The binder covered a patch of helices and loops on a Burkholderiaceae lysozyme, a surface rich in glycine and small polar residues, with a tryptophan and several lysines among them.

Target sequence: MSMQMSDHGRSLLTQWEGYRNQAYDDGVGVLTIGVGHALTPTEKSSGALDINGTPVPYAGGISDDQVQALLAYDLRKYEGALNDAIATDLTQNQFDALVSFCFNIGVNGFQSSSALSDVNNNNLNAVPDDLRKWEKAGGVYNQGLANRRENEIKLWLGQI

Starting minibinder, 63 residues: MKLNAAQFADELFDLGQDFAKFMKHFGSNPEDLPDEDLEEYILFMKFQFEKAEDIVRRYLENQ

Predicted structure:
């Protein structure tokens, strides 16, 4: 099955992640722009983002439309990972929730998760609890991550 | 697909970002993890090393 995150899902993801029109240091020395886009070595060297094959200089900032185009481009990696790994048909809301989760914890984290295992064993009712396992930062409960997981669960359930 | 040096650097950077996202969640020592969390951690590490090997191999094949 080949799915893409919906406009609704991308809107929620942008809201949960936040975004910036200007490049900034993410607090640990990673230059970042848009919706959590870490600038690659090539982008830092060239001074431009590659959005759909078009170089977009970022020194002067990027528009809200360019932020969304960059997000859609970046999501291809996560959407691809889900489409390759998932053996069970999902609703659009369920797919969107897992893209958000994968975006937050990384592709290899998603592939190792009990959430993916339960999806592929058709244990879909277990997925909310599987997502709740990912509420820690540095091994300690983190309210922000817990809120993120509960929002992803609401999306999974079609409640938002 | 074979990689040139710039592509190699970008893919290695992306792999590092994936590692950082995961390790942000697991800030504790793996020896202190419950069995279920340890299984996920080990599987994650397996995927990380496999992807790193693939990146290196694709660069070396371009020579």
């Amino acid at each position: 099955m080949s799915m893409q995150m919906s406009d609704h899902g991308r809107s929620l993801l942008t809201q949960w992640e936040g975004y910036r029109n200007q490049a900034y240091d993410d607090g640990v020395g990673v230059l970042t722009i848009g919706v959590g886009h870490a600038l690659t070595p090539t982008e830092k060297s060239s001074g431009a983002l590659d959005i759909n094959g078009t170089p977009v200089p970022y020194a002067g900032g990027i528009s809200d439309d360019q932020v969304q185009a960059l997000l859609a481009y970046d999501l291809r990696k996560y959407e691809g990972a889900l489409n390759d790994a998932i053996a069970t048909d999902l609703t659009q809301n369920q797919f969107d929730a897992l893209v958000s989760f994968c975006f937050n914890i990384g592709v290899n984290g998603f592939q190792s998760s009990s959430a993916l295992s339960d999806v592929n064993n058709n244990n879909l009712n277990a997925v909310p609890d599987d997502l709740r396992k990912w509420e820690k930062a540095g091994g300690v409960y983190n309210q922000g991550l817990a809120n993120r997981r509960e929002n992803e669960i609401k999306l999974w359930l079609g409640q938002i | 697909m074979k990689l040139n040096a710039a592509q190699f650097a970008d893919e290695l950077f992306d792999l590092g970002q994936d590692f950082a996202k995961f390790m942000k969640h697991f800030g504790s020592n793996p020896e202190d993890l419950p069995d279920e969390d340890l299984e996920e951690y080990i599987l994650f590490m397996k995927f990380q090393f496999e992807k790193a090997e693939d990146i290196v191999r694709r660069y070396l094949e371009n020579q």

All structures and effects described here were computed, and no binding was measured. Each mutant was made from the best design so far, called the reference, and a swap was carried forward only where stated.

## Mutant 1: H25W

Binder His25, in helix 1, lay against target Trp134 and Lys136 and hydrogen-bonded to the backbones of Lys136 and Gly139. Introducing H25W lowered the predicted affinity. Tryptophan kept the packing but traded those bonds for one to the target's Lys133 backbone. Binder Phe26 lost contact with Trp134, suggesting that the larger ring crowded its neighbor.

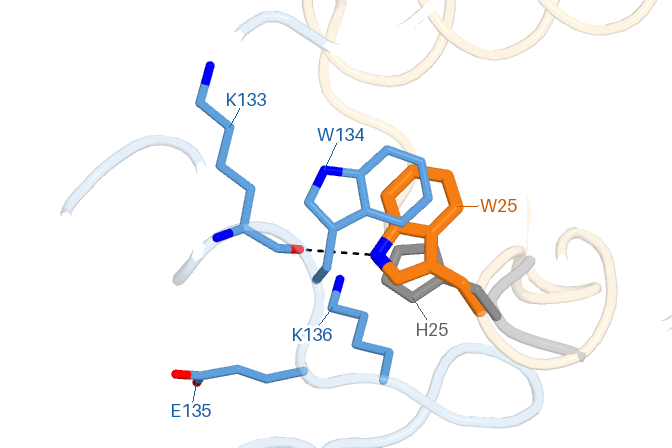
H25W is shown with the old side chain gray, the new one orange, and target Lys133, Trp134, Glu135 and Lys136 blue. The close-ups each come from a single predicted structure, whose polar contacts are dashed; the text follows the consensus of the predictions, so the two can differ.

## Mutant 2: F13I

Binder Phe13, in helix 1, covered target Ala38, Leu39, Thr40 and Pro41. Relative to the reference, F13I was predicted to strongly disfavor complex formation. The binder could not be placed reliably, so its new contacts were unknown. Perhaps a short, branched side chain could not replace the broad ring.

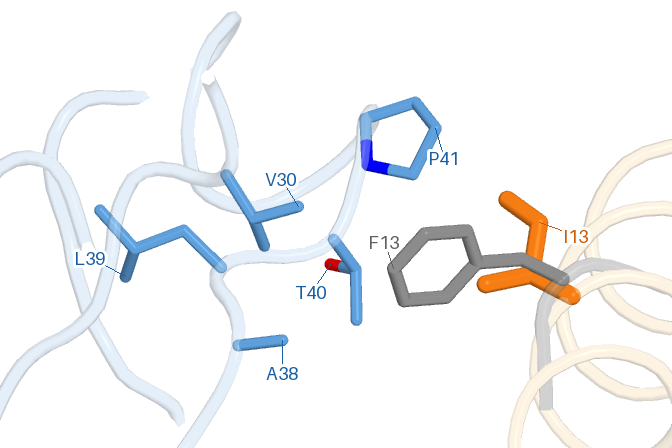
F13I is shown beside target Val30 and Ala38 through Pro41.

## Mutant 3: F13E

The same ring over target Ala38 through Pro41 became glutamate. The modelled interaction suffered. Glu13 reached only Pro41, and binder Gln17 lost contact with target Ala38. Together, the two swaps suggested that this stretch preferred a flat aromatic face.

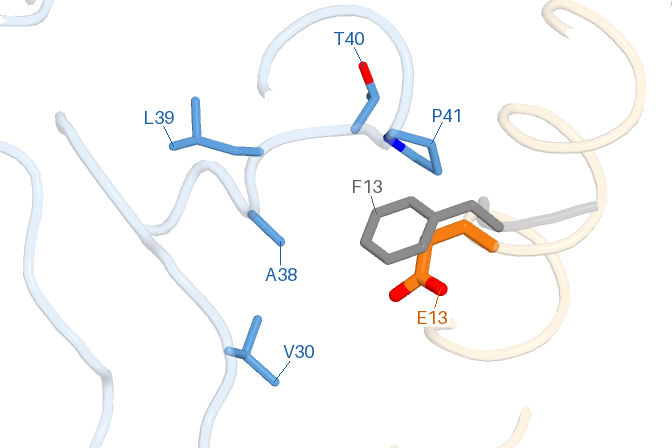
F13E is shown beside target Val30 and Ala38 through Pro41.

## Mutant 4: A6E

Binder Ala6, in helix 1, grazed target Thr42. Introducing A6E left the predicted affinity about the same. Glutamate rested against Thr42, and binder Lys21 reached target Gly106, but these additions apparently mattered little.

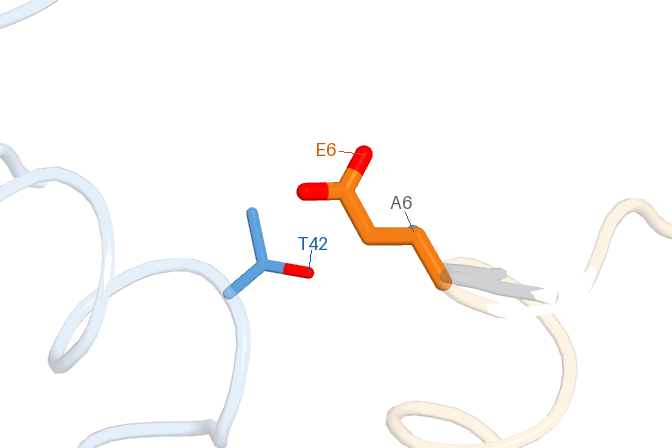
A6E is shown with target Thr42.

## Mutant 5: F26M

Binder Phe26, in helix 1, leaned on target Trp134. Relative to the reference, F26M seemed to leave modelled complex formation unaffected. Methionine kept that contact, suggesting that a ring was not required here.

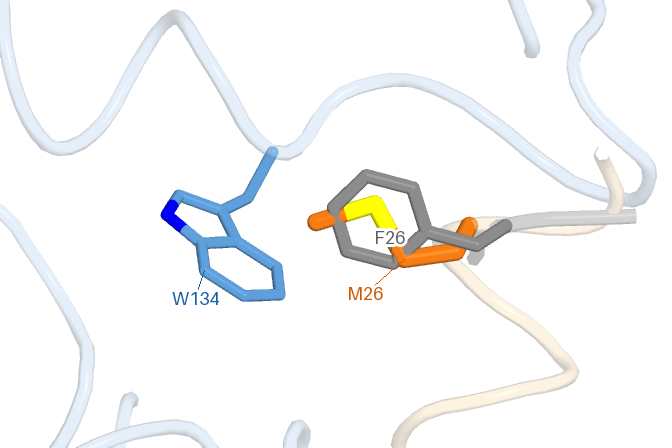
F26M is shown with target Trp134.

## Mutant 6: D14N

Binder Asp14, in helix 1, only brushed target Thr40 and Lys77. The predicted interaction was essentially unaffected by D14N. Asparagine brushed Thr40 alone, which binder Asp10 now also contacted. The negative charge near Lys77 had probably contributed little.

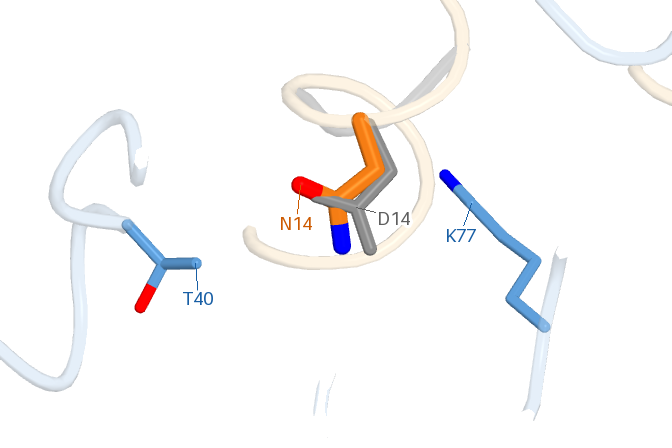
D14N is shown with target Thr40 and Lys77.

## Mutant 7: E40Q

Binder Glu40, in helix 2, hydrogen-bonded to the backbone of target Ser114. Introducing E40Q raised the predicted affinity, and this mutant became the reference.

Glutamine made only glancing contact with target Ser112, Ser113, Ser114 and Trp134. Binder Lys21 and His25 gained packing against target Gly106 and Ile105, respectively, while His25 let go of target Lys136 and binder Asp18 lost its bond to the side chain of target Asn108. These contacts did not clearly explain the gain, though a neutral amide may have been easier to shield from water than a carboxylate.

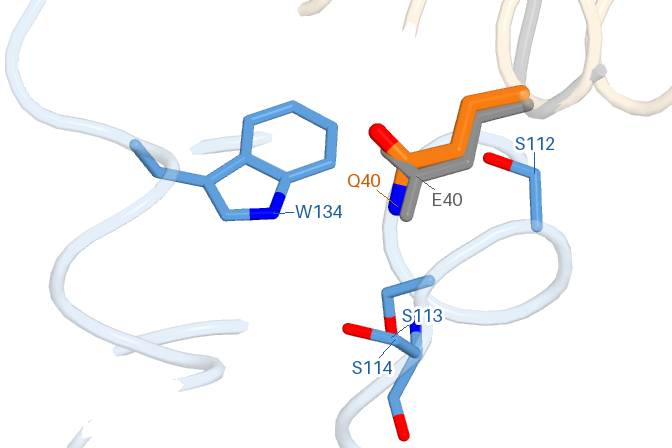
E40Q is shown with target Ser112, Ser113, Ser114 and Trp134.

## Mutant 8: F26K

Binder Phe26, whose partner had been target Trp134, was swapped for lysine. Relative to the reference, F26K was predicted to strongly favor complex formation, and E40Q/F26K became the reference.

Lysine still lay against Trp134 and added a hydrogen bond to the backbone of target Lys133. At target Asn108, binder Asp18 gained packing and binder Gln48 lost a hydrogen bond. Lysine probably did two jobs, covering the tryptophan with its hydrocarbon stem while its amine donated a bond that neither the phenylalanine nor the methionine side chain could offer.

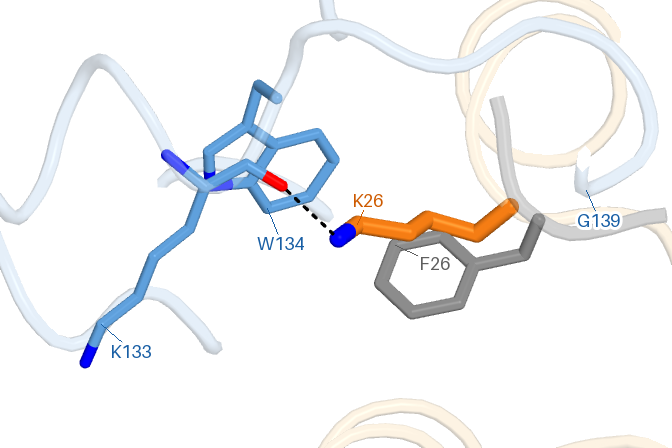
F26K is shown with target Lys133, Trp134 and Gly139.

## Mutant 9: D14E

Binder Asp14, just within reach of target Thr40 and Lys77, was lengthened to glutamate. The modelled interaction hardly changed. Both contacts stayed faint, again suggesting a peripheral position.

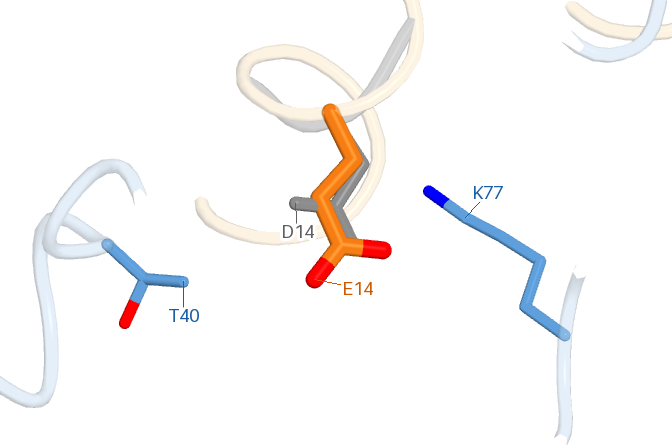
D14E is shown with target Thr40 and Lys77.

## Mutant 10: K51E

Binder Lys51, in helix 2, had no consistent partner on the target. Introducing K51E kept the predicted affinity about level. Glutamate and binder Asp18 each gained a hydrogen bond to target Asn108, but binder Ala9 and Phe47 lost contact with target Pro41 and Ser112, respectively. The changes may have cancelled.

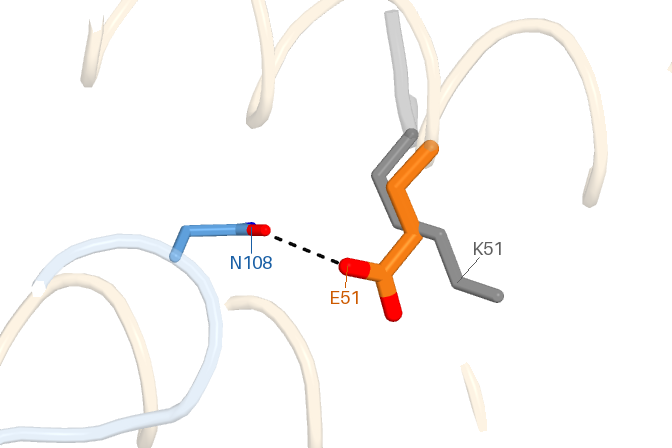
K51E is shown with target Asn108.

## Mutant 11: F44L

Binder Phe44, in helix 2, sat over target Asn108 and Gly109. Relative to the reference, F44L was predicted to disfavor complex formation by a wide margin. Leucine touched only Asn108, and binder Lys26 lost its bond to the target's Lys133 backbone. New contacts from binder Asp18 and Phe22 did not compensate. Glycine leaves its backbone exposed, and the ring probably covered that flat spot better than leucine could.

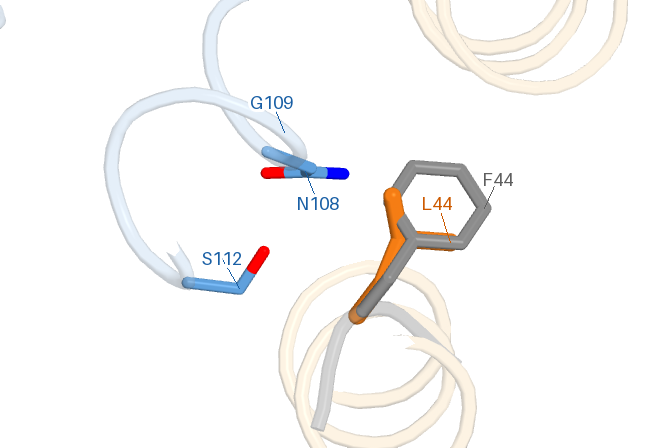
F44L is shown with target Asn108, Gly109 and Ser112.

## Mutant 12: R57E

Binder Arg57, in helix 2, made no lasting contact with the target. The predicted interaction was largely unaffected by R57E. Glutamate found no partner either, which likely explained the tolerance. Binder Phe44 lost its contact with target Gly109, so that contact alone probably did not account for the F44L result.

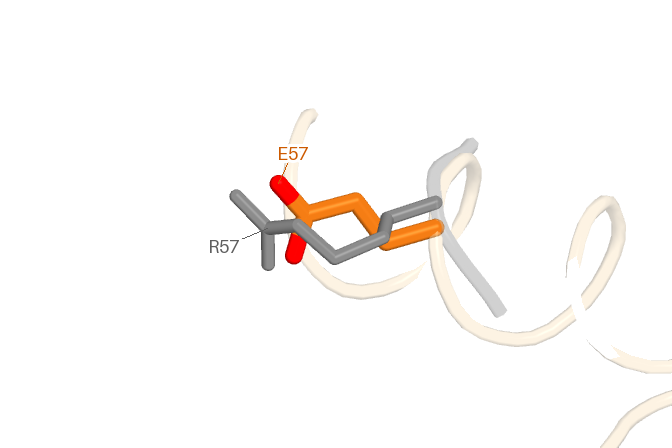
R57E is shown with no target residue near enough to draw.

## Mutant 13: F47L

Binder Phe47, in helix 2, rested on target Asn108, Gln111 and Ser112. Introducing F47L roughly preserved the predicted affinity. Leucine kept the first two contacts, and binder Gln40 gained a hydrogen bond to Ser112. A smaller hydrophobic group apparently sufficed.

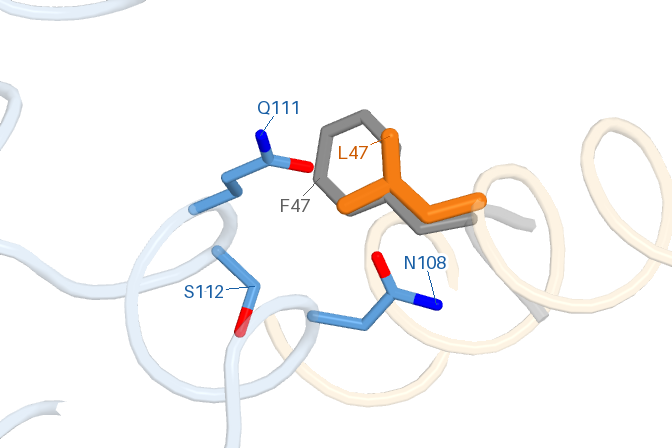
F47L is shown with target Asn108, Gln111 and Ser112.

## Mutant 14: H25F

In this reference, binder His25 hydrogen-bonded to target Asn104 and nestled among Asn104, Ile105, Trp134 and Leu145. H25F seemed to leave modelled complex formation unaffected. Phenylalanine kept the packing without the bond, while binder Ala9, Gln17 and Lys21 lost their links to target Pro41, Ala38 and Tyr78, respectively. Ring size may have mattered more than polarity, although tryptophan had been tried in an earlier reference.

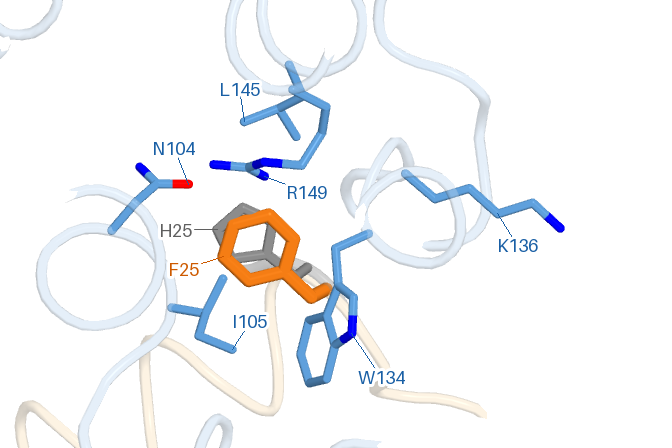
H25F is shown with target Asn104, Ile105, Trp134 and Leu145.

## Mutant 15: E36D

Binder Glu36, in helix 2, formed a salt bridge with target Lys133. The computed interaction was about the same with E36D. The shorter aspartate had no stable partner, suggesting that the bridge added little, as is common for ion pairs exposed to water.

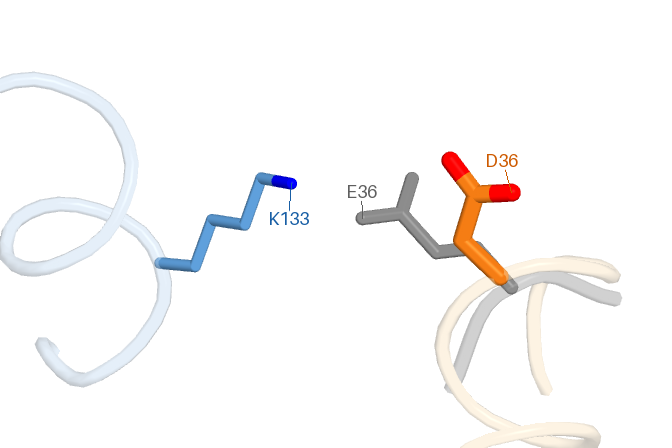
E36D is shown with target Lys133.

## Mutant 16: D18P

Binder Asp18, in helix 1, lay against target Gly106 and Asn108 and hydrogen-bonded to the backbones of Val107 and Asn108. Introducing D18P sharply lowered the predicted affinity. No reliable bound arrangement emerged. Proline lacks both the carboxylate and a backbone NH, so it may have removed those bonds, distorted the helix, or both.

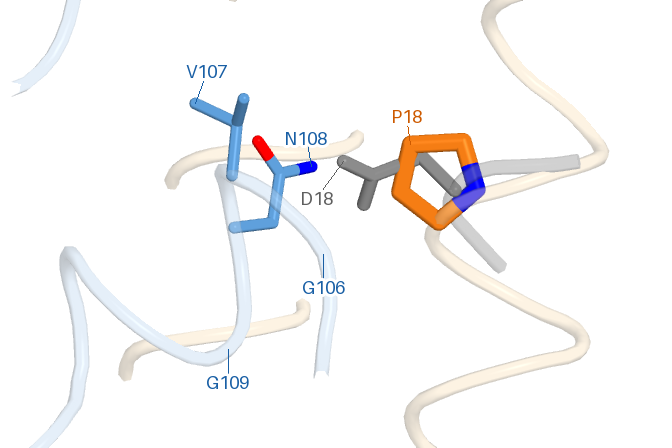
D18P is shown with target Gly106 through Gly109.

## What the predictions favored

The best design was E40Q/F26K, predicted to bind far better than the start.

Final sequence: MKLNAAQFADELFDLGQDFAKFMKHKGSNPEDLPDEDLEQYILFMKFQFEKAEDIVRRYLENQ

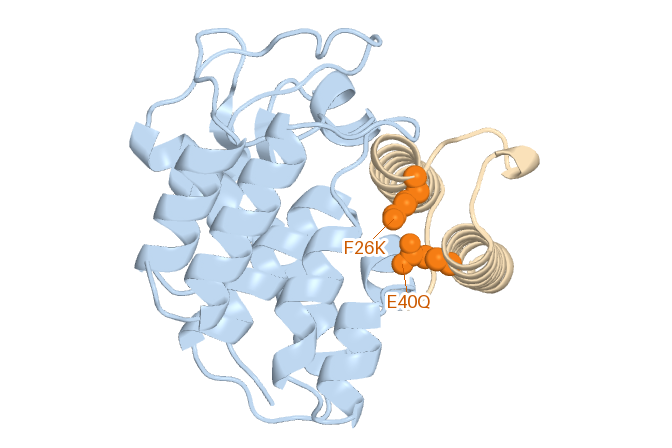
The final complex is shown with the target pale blue, the binder pale orange and the E40Q/F26K side chains as orange spheres.

The predictions favored aromatic rings at binder position 13, over target Ala38 through Pro41, and at 44, over target Asn108 and Gly109. They also favored side chains that bonded to the target's backbone: aspartate at 18, reaching Val107 and Asn108, and lysine at 26, reaching Lys133 while lying against Trp134. Neutral glutamine was preferred to glutamate at 40.

Binder position 25 accepted histidine or phenylalanine, and 47 accepted phenylalanine or leucine. The swaps tried at 6, 14, 36, 51 and 57 made little difference. The choices to avoid, by these predictions, were isoleucine or glutamate at 13, proline at 18, tryptophan at 25 and leucine at 44.